Nanobody recognition of a helical surface on a transcriptional regulator

The most distinctive feature of this site is a single glutamate, exposed on a helix of the target and contacted by several binder residues at once. The target is a transcriptional regulatory protein from Sphingopyxis granuli, and the binder is a nanobody. All structures and binding outcomes in this document are computational predictions, not measured values. Residue numbers run sequentially along each chain.

Target sequence: MRKTQKSVTRAERSEEIARTIFAAAFHVVGREGYAEASVSKITARAKVASGTFYNYFESRQDLFDQLLPTLGEQLLVSIRAACGTSTGIERERRRIAAYFDFCHENPGFLRILNEAEVFAPKAFAQHFSNLAAGYARALHRGHERGEMPELSEEEIEPMIYMLMGARSYLTYLWLATPPAMRRARAEELVDAYVKLAERALFKA

Starting binder sequence: QVQLQESGGGLVQPGGSLRLSCAASGDISSLNSSGWYRQSPGKQRELVATIFRFGTTVHVYSVKGRFTISRENAKNAWYLQMNSLKPEDTGVYYCHARDSGGDDSWGQGTQVTVSS

The predicted pose of the binder on its target:
């Protein structure tokens, strides 16, 4: 007796097509950059007709404006999942490790991030704001627990931006590393970041 | 801000199943993420699972293989199918959404109790 296939609703099929177009755009922009990412390249990779693109996105720019905020939300949730209920310096270690894990699993992400200020400036600003808000909630929670005795409330916002900056610039060292060695390099960079974060947040 | 309301909580024996539903007051297709959090007594609220705008999902390690998040944009709803429930899954489950502007919306919570 042959098992019946689970039927897919029209709404589920439509969401699948949108996801496929989005994934194709992520790949094309991540490999070739925003400037080279035409609708025809995206639809060819998605294996849909070029007209199908416009059923889901108003324009190429509309898709561009959604790349970084969508990927950034996936990054934030992945960090939350890795951190779980951990606290203090252990939580900071998990946070930075999850960031490098995300970059490893999503090789186009860093290019999308680095080009977005020019090619998708509203999306870049939104991503930056979302990331900072997530850090603010985490640092305020730790501060309320007394985990950061040397950090004043007014220092939280600059500290968030300094830590975001440190993480961003560590990716240049990571990208300069041959792909086969990147996991080991990430462990070294995590250790260095954790040393900084421990002194800046948790110890005098 | 989207208004969120959970349903489907209750008392269940270990190994049992529940399906939670989150009903949203408006269009959910533009939300950056739709998800579920839980809070056990005496503990902080923790992520359980999230589904993103274009269908990618994340489940925390403790629920992988047992819980499945899904979404129906046409019904302005998302769900958490919870199988093989354990006593440590006991807690208040909150649905959560983050809109395109980065603003959070939370439901009021539904109790899930897993005990023999």
């Amino acid at each position: 007796m042959r098992k019946t296939q689970k039927s897919v609703t029209r709404a589920e099929r439509s969401e699948e097509i949108a996801r496929t177009i989005f994934a194709a755009a992520f790949h094309v922009v991540g490999r070739e950059g925003y400037a080279e990412a035409s609708v025809s390249k995206i639809t060819a990779r998605a294996k849909v007709a070029s007209g199908t693109f416009y059923n889901y996105f108003e324009s190429r720019q509309d898709l561009f404006d959604q790349l970084l905020p969508t990927l950034g939300e996936q990054l934030l949730v992945s960090i939350r999942a890795a951190c779980g209920t951990s606290t203090g310096i252990e939580r900071e270690r998990r946070r930075i490790a999850a960031y490098f894990d995300f970059c490893h699993e999503n090789p186009g992400f860093l290019r999308i991030l680095n080009e977005a200020e020019v090619f998708a400036p509203k999306a870049f600003a939104q991503h930056f704001s979302n990331l900072a808000a997530g850090y603010a909630r985490a640092l305020h929670r730790g501060h309320e627990r007394g985990e950061m005795p040397e950090l004043s409330e007014e220092e939280i916002e600059p500290m968030i931006y300094m830590l975001m900056g440190a993480r961003s610039y560590l990716t240049y060292l990571w990208l300069a590393t041959p792909p086969a060695m990147r996991r080991a390099r990430a462990e070294e960079l995590v250790d260095a970041y954790v040393k900084l974060a421990e002194r800046a947040l948790f110890k005098a | 801000q989207v208004q969120l309301q959970e349903s489907g909580g209750g008392l269940v024996q270990p190994g049992g199943s529940l399906r939670l539903s989150c009903a949203a007051s408006g269009d959910i297709s533009s939300l950056n993420s739709s998800g579920w959090y839980r809070q056990s007594p005496g503990k902080q609220r923790e992520l359980v699972a999230t589904i993103f705008r274009f269908g990618t999902t994340v489940h925390v390690y403790s629920v992988k293989g047992r819980f499945t998040i899904s979404r129906e944009n046409a019904k302005n709803a998302w769900y958490l199918q919870m199988n093989s429930l354990k006593p440590e899954d006991t807690g208040v489950y909150y649905c959560h959404a983050r809109d395109s502007g980065g603003d959070d919306s939370w439901g009021q919570g539904t109790q899930v109790t897993v005990s023999s």

The glutamate is Glu73 of the target. In the starting design, binder residues Asn32, Ser33, Phe52 and Arg98 all contact it, with Arg98 forming a salt bridge. Nearby, binder Phe54 fills a largely hydrophobic pocket formed by target Ala18, Arg19, Phe22, Phe57 and Thr70. Binder Arg53 hydrogen-bonds to target Gln66, and binder Val58 rests on target Val77.

The first design carries the substitution Gly55Ile, in the second binding loop (CDR2). Gly55 makes only slight contact with target Arg19. The Gly55Ile variant's affinity for the target is estimated to be far lower than that of the starting design, which remains the current lead. The model does not place Ile55 reliably. Possibly the bulkier side chain is hard to accommodate where glycine had none.

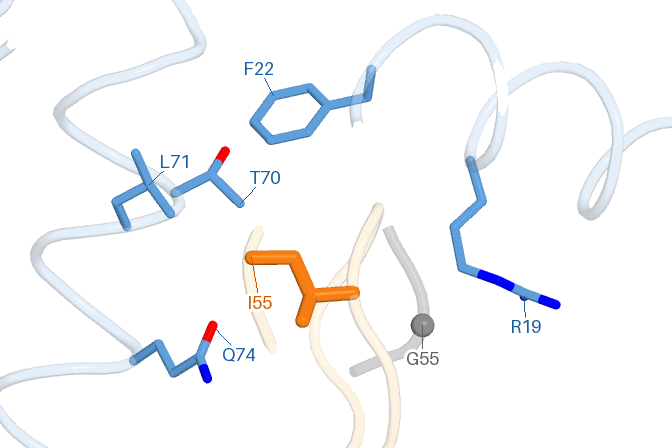
Gly55Ile in the binder, with the old residue gray, the new one orange, and target residues Arg19, Phe22, Thr70, Leu71 and Gln74 blue. Each close-up shows one of several predicted models, with close polar atoms joined by dashes; some don't hold up in repeat predictions, and the text doesn't count them.

The next design combines Phe52Val and Arg53Lys, both in CDR2. Phe52 lies against target Glu73, Gln74 and Val77, and Arg53 hydrogen-bonds to target Gln66. Together the substitutions are predicted to enhance affinity for the target, and this design becomes the current lead. Val52 now contacts target Thr70, Glu73 and Gln74, while Lys53 keeps the hydrogen bond to Gln66. A smaller hydrophobic residue at 52 may suit the helix surface, though the two effects cannot be separated.

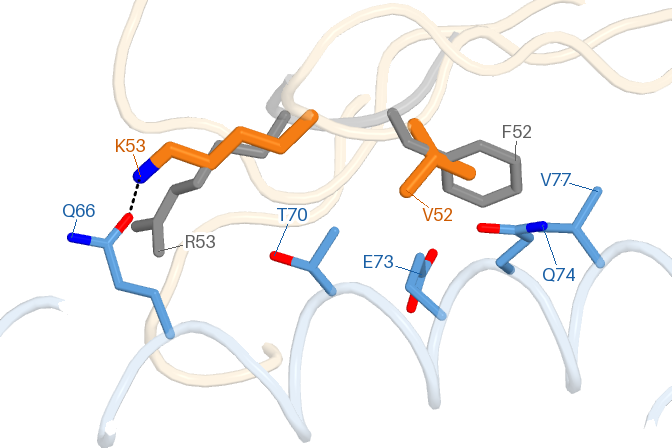
Phe52Val and Arg53Lys, with target residues Gln66, Thr70, Glu73, Gln74 and Val77.

Phe54Leu is then paired with Arg98Tyr, in the third loop (CDR3). Phe54 occupies the pocket of target Ala18, Arg19, Phe22 and Phe57; Arg98 holds the salt bridge to target Glu73. The variant's predicted affinity for the target decreases greatly, and the lead stands. Neither new side chain has a trustworthy position. The pair removes both an aromatic ring and a positive charge, and either loss could plausibly contribute.

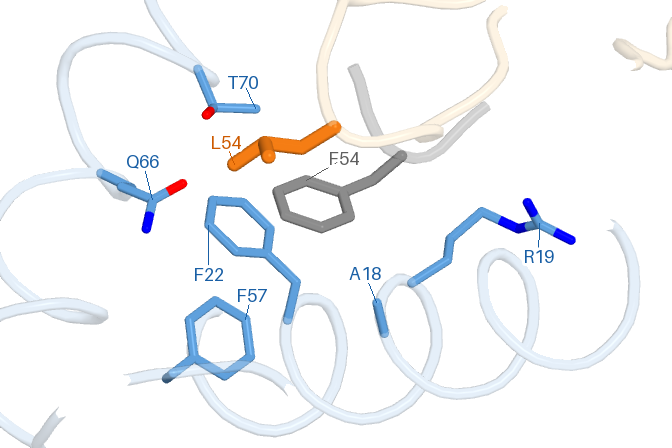
Phe54Leu, with target residues Ala18, Arg19, Phe22, Phe57, Gln66 and Thr70.

Phe54Asp changes the pocket residue alone, replacing the same ring among target Ala18, Arg19, Phe22 and Phe57. Predicted binding after Phe54Asp is far worse than that of the current lead, which is kept. The model offers no settled contacts for Asp54. A small, charged side chain is probably a poor replacement for an aromatic ring in a largely hydrophobic pocket.

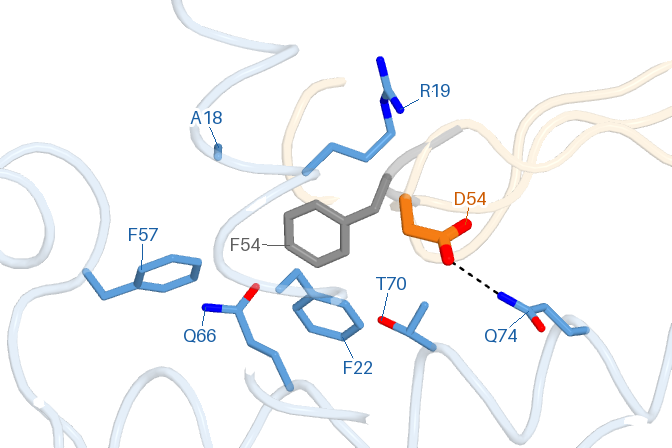
Phe54Asp, with target residues Ala18, Arg19, Phe22, Phe57, Gln66, Thr70 and Gln74.

Another design joins Lys53His to Arg98Gly. Lys53 hydrogen-bonds to target Gln66, and Arg98 pairs with target Glu73. The double variant is predicted to be strongly affinity-lowering, so the lead does not change. Contacts for His53 and Gly98 cannot be read with confidence. Glycine has no side chain with which to answer the charge of Glu73, a likely part of the loss.

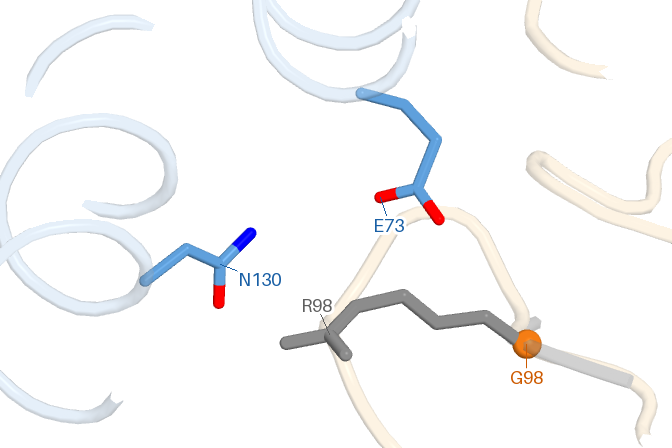
Arg98Gly, laid onto the earlier design's pose, with target residues Glu73 and Asn130.

Lys53Ile comes with Thr56His, also in CDR2. Lys53 again supplies the hydrogen bond to target Gln66, and Thr56 rests on target Gln74. The variant's affinity for the target is estimated to be far lower than that of the current lead, which is retained. The placement of both new residues is uncertain. Isoleucine cannot hydrogen-bond to Gln66 through its side chain, which may matter, but the share owed to His56 is unknown.

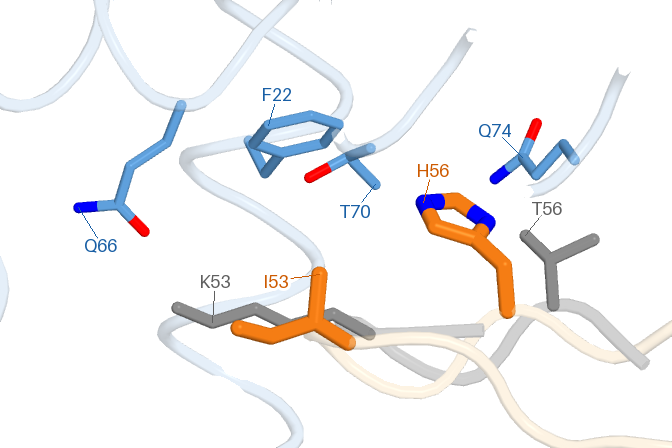
Lys53Ile and Thr56His, with target residues Phe22, Gln66, Thr70 and Gln74.

Phe54Glu returns to the pocket of target Ala18, Arg19, Phe22 and Phe57. The substitution is predicted to reduce affinity for the target sharply, and the lead is unchanged. No dependable contacts emerge for Glu54. As with aspartate, the likely cost is a negative charge where an aromatic ring had been, despite the nearby positive charge of target Arg19.

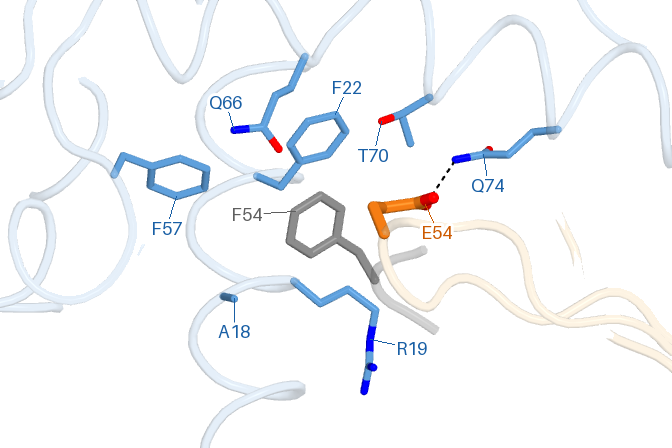
Phe54Glu, with target residues Ala18, Arg19, Phe22, Phe57, Gln66, Thr70 and Gln74.

Val52Tyr alters the residue that contacts target Thr70, Glu73 and Gln74. The variant's predicted affinity for the target decreases by a wide margin, leaving the lead in place. The position of Tyr52 is not resolved reliably. Size alone is an incomplete explanation, since the starting design holds a phenylalanine here; the added hydroxyl may be poorly accommodated.

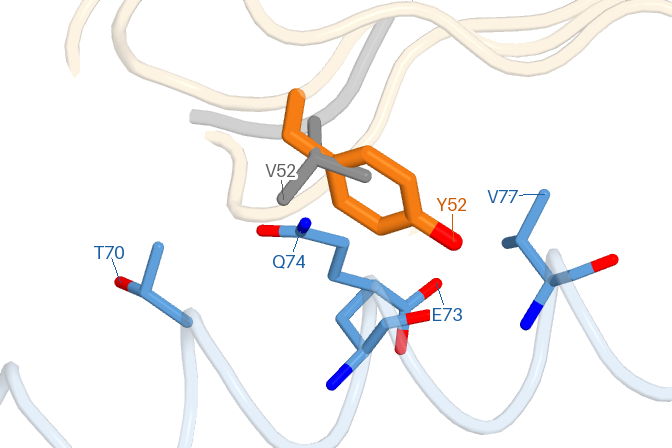
Val52Tyr, laid onto the earlier design's pose, with target residues Thr70, Glu73, Gln74 and Val77.

Phe54Tyr is combined with Val58Ile. Phe54 sits against target Ala18, Arg19, Phe22 and Phe57, and Val58 against target Val77. Predicted binding after the two substitutions is better than that of the current lead, and the design replaces it. Tyr54 keeps the pocket contacts and adds a hydrogen bond to target Gln66, with a further one from its backbone to target Arg19. Ile58 reaches target Gln74 as well as Val77. Tyrosine plausibly helps by keeping the ring while adding a polar group, but Ile58 may share the credit.

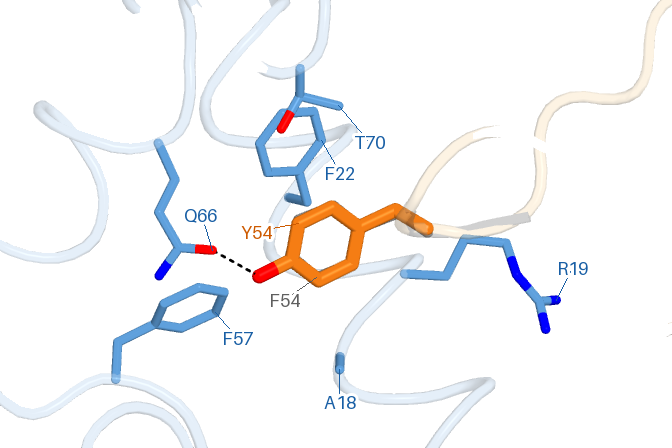
Phe54Tyr, with target residues Ala18, Arg19, Phe22, Phe57, Gln66 and Thr70.

The following design carries Thr57Ala and Gly101Ser. Thr57 has no lasting contact with the target, and Gly101, in CDR3, only grazes target Gln126. The double variant is predicted to be affinity-lowering, and the lead is kept. Ala57 still makes no stable contact, whereas the backbone of Ser101 hydrogen-bonds to Gln126. Elsewhere, binder Thr56 loses its packing on target Gln74, which may offset that gain.

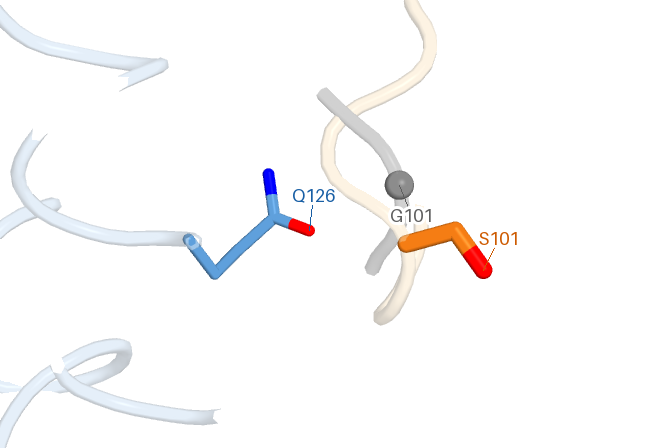
Gly101Ser, with target residue Gln126.

Gly55Lys and Gly101Tyr are introduced together, where the glycines make only slight contact with target Arg19 and Gln126 respectively. The variant's affinity is estimated to be far lower than that of the current lead, which stays. Lys55 packs on target Gln74, and Tyr101 lightly touches target Gln126 and Asn130. Binder Thr56 and Ile58 lose their contacts with Gln74, while framework residues gain new ones. These mixed changes do not fully explain so large a drop.

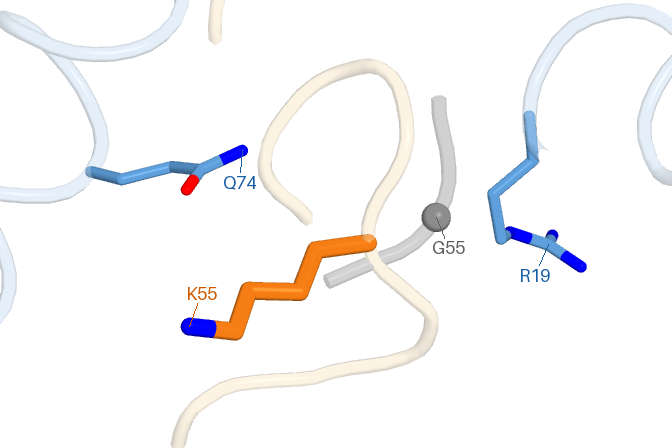
Gly55Lys, with target residues Arg19 and Gln74.

Lys53Glu is paired with Tyr54Val. Lys53 and Tyr54 both hydrogen-bond to target Gln66, and Tyr54 also fills the hydrophobic pocket. Together the substitutions are predicted to reduce affinity for the target severely, and the lead holds. The modelled positions of Glu53 and Val54 are not reliable. Valine lacks both the ring and the hydroxyl of tyrosine, a probable contributor.

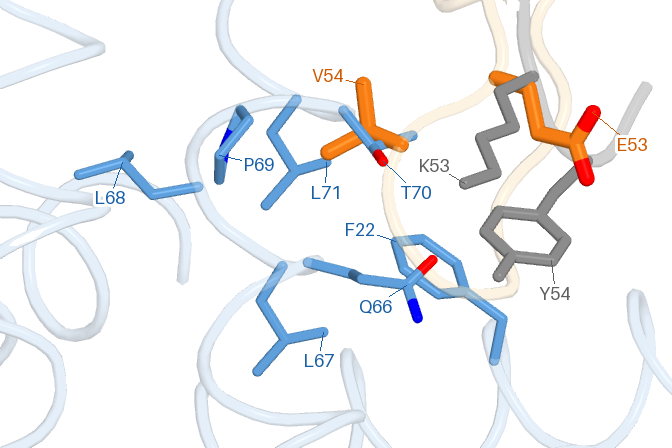
Tyr54Val and Lys53Glu, laid onto the earlier design's pose, with target residues Phe22, Gln66, Leu67, Leu68, Pro69, Thr70 and Leu71.

Ser100Ala changes a CDR3 residue that has only marginal contact with target Gln126. The variant's predicted affinity for the target is maintained, and the existing lead is kept. Ala100 makes no lasting contact. The serine side chain apparently contributes little here.

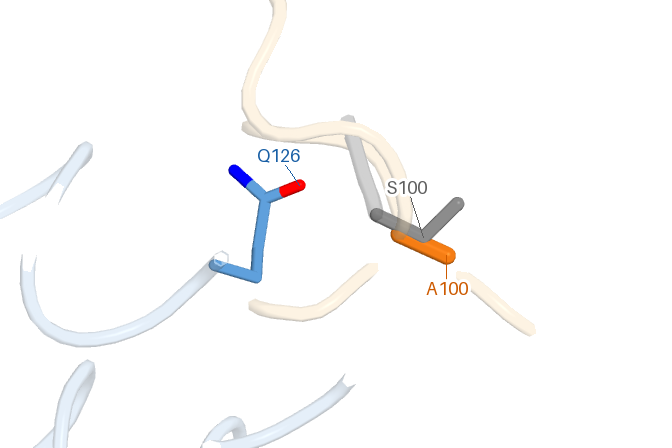
Ser100Ala, with target residue Gln126.

Arg98Glu is joined to Gly101Ser. Arg98 forms the salt bridge with target Glu73, although target Arg80 and Arg137 place like charge nearby; Gly101 grazes target Gln126. Predicted binding after the pair is far worse than that of the current lead, which remains. Neither new residue is placed with confidence. Glutamate would set a negative charge near Glu73, and repulsion is a plausible cause.

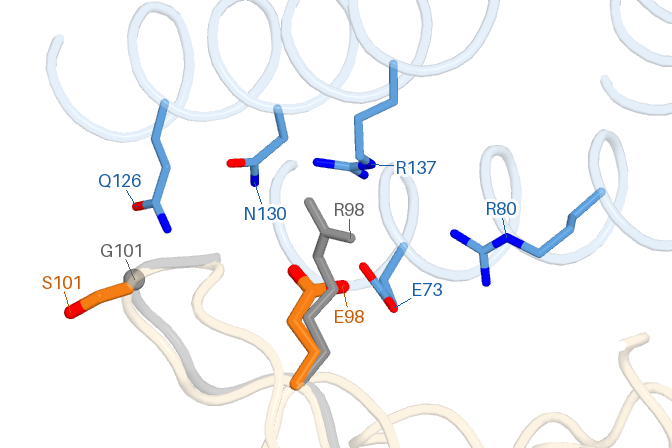
Arg98Glu and Gly101Ser, laid onto the earlier design's pose, with target residues Glu73, Arg80, Asn130, Arg137 and Gln126.

Arg98Glu alone replaces the same salt-bridging arginine. It is predicted to be strongly affinity-lowering, and the lead is unchanged. Glu98 has no well-defined contacts. The single substitution is thus enough for a large predicted loss, consistent with charge reversal opposite Glu73.

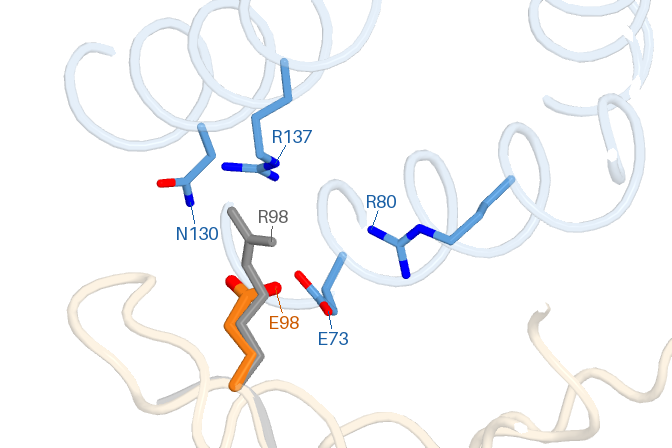
Arg98Glu alone, laid onto the earlier design's pose, with target residues Glu73, Arg80, Asn130 and Arg137.

Asn32Leu lies in the first loop (CDR1), where Asn32 rests on target Glu73. The variant's affinity for the target is estimated to be higher than that of the current lead, and it takes over that role. Leu32 contacts target Pro69 as well as Glu73. The gain probably reflects hydrophobic contact with the proline.

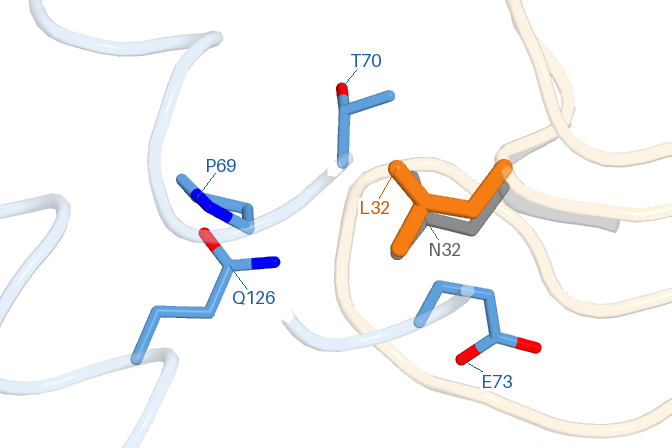
Asn32Leu, with target residues Pro69, Thr70, Glu73 and Gln126.

Leu32Phe and Tyr54Arg come together. Leu32 contacts target Pro69 and Glu73; Tyr54 fills the pocket and hydrogen-bonds to target Gln66. The pair is predicted to reduce affinity for the target greatly, and the lead stays. The model is unsure where either residue sits. Arg54 would bring positive charge towards target Arg19, a possible penalty, while the effect of Phe32 remains unseparated.

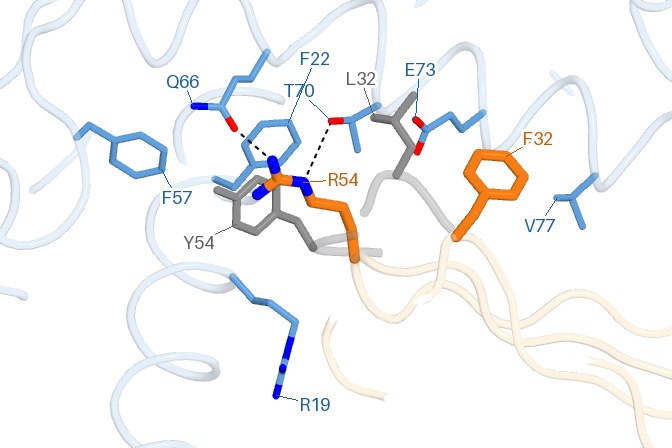
Tyr54Arg and Leu32Phe, with target residues Arg19, Phe22, Phe57, Gln66, Thr70, Glu73 and Val77.

Val52Leu is combined with Tyr54His. Val52 contacts target Glu73 and Gln74, and Tyr54 occupies the pocket and hydrogen-bonds to target Gln66. The variant's predicted affinity for the target decreases markedly, so the lead is retained. Leu52 keeps the contacts of Val52. His54 keeps Phe22, Phe57 and the hydrogen bond to Gln66 but loses Ala18 and Arg19, perhaps because its ring is smaller.

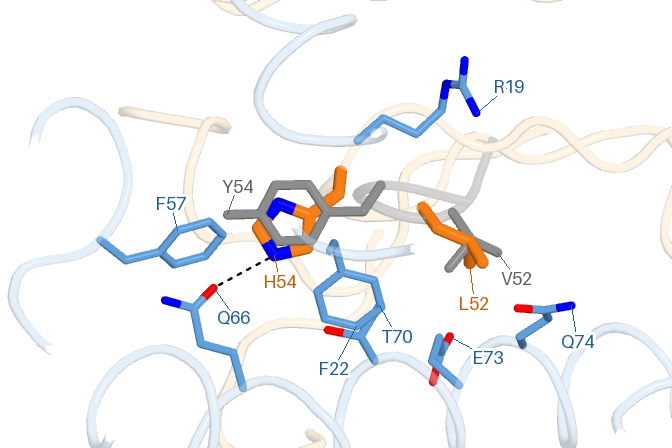
Tyr54His and Val52Leu, with target residues Arg19, Phe22, Phe57, Gln66, Thr70, Glu73 and Gln74.

The best design overall is therefore the one that gained Asn32Leu, which also carries Phe52Val, Arg53Lys, Phe54Tyr and Val58Ile. Its predicted binding is far better than that of the starting design.

Final binder sequence: QVQLQESGGGLVQPGGSLRLSCAASGDISSLLSSGWYRQSPGKQRELVATIVKYGTTIHVYSVKGRFTISRENAKNAWYLQMNSLKPEDTGVYYCHARDSGGDDSWGQGTQVTVSS

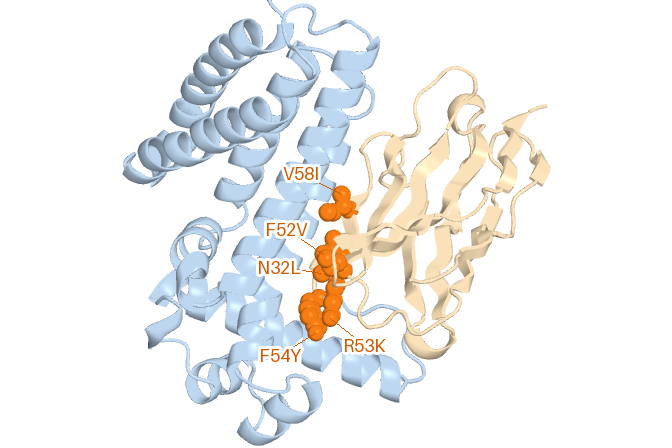
The whole final complex, with the target pale blue, the binder pale orange, and the side chains that differ from the start shown as orange spheres.

The predictions favor a binder that meets this target with a few well-matched side chains. Position 54 wants a large aromatic residue in the pocket of target Ala18, Arg19, Phe22 and Phe57, with tyrosine favored over phenylalanine, though that gain came alongside Val58Ile. Acidic residues there are costly on their own; leucine, valine, arginine and histidine also fared badly, but only in combinations. Position 98 wants a positive charge facing target Glu73, and glutamate alone is enough to spoil it. Position 53 appears best as lysine, bonded to target Gln66, although its replacements were never tested singly. At 52, valine is favored and tyrosine is to be avoided. Leucine at 32 adds useful contact with target Pro69. Isoleucine at 58 touches target Gln74 and Val77, but its own benefit is not isolated. Glycine at 55 is best left alone, since isoleucine there is strongly disfavored. Around target Gln126 the side chain at 100 matters little, and changes at 101 bring no demonstrated benefit.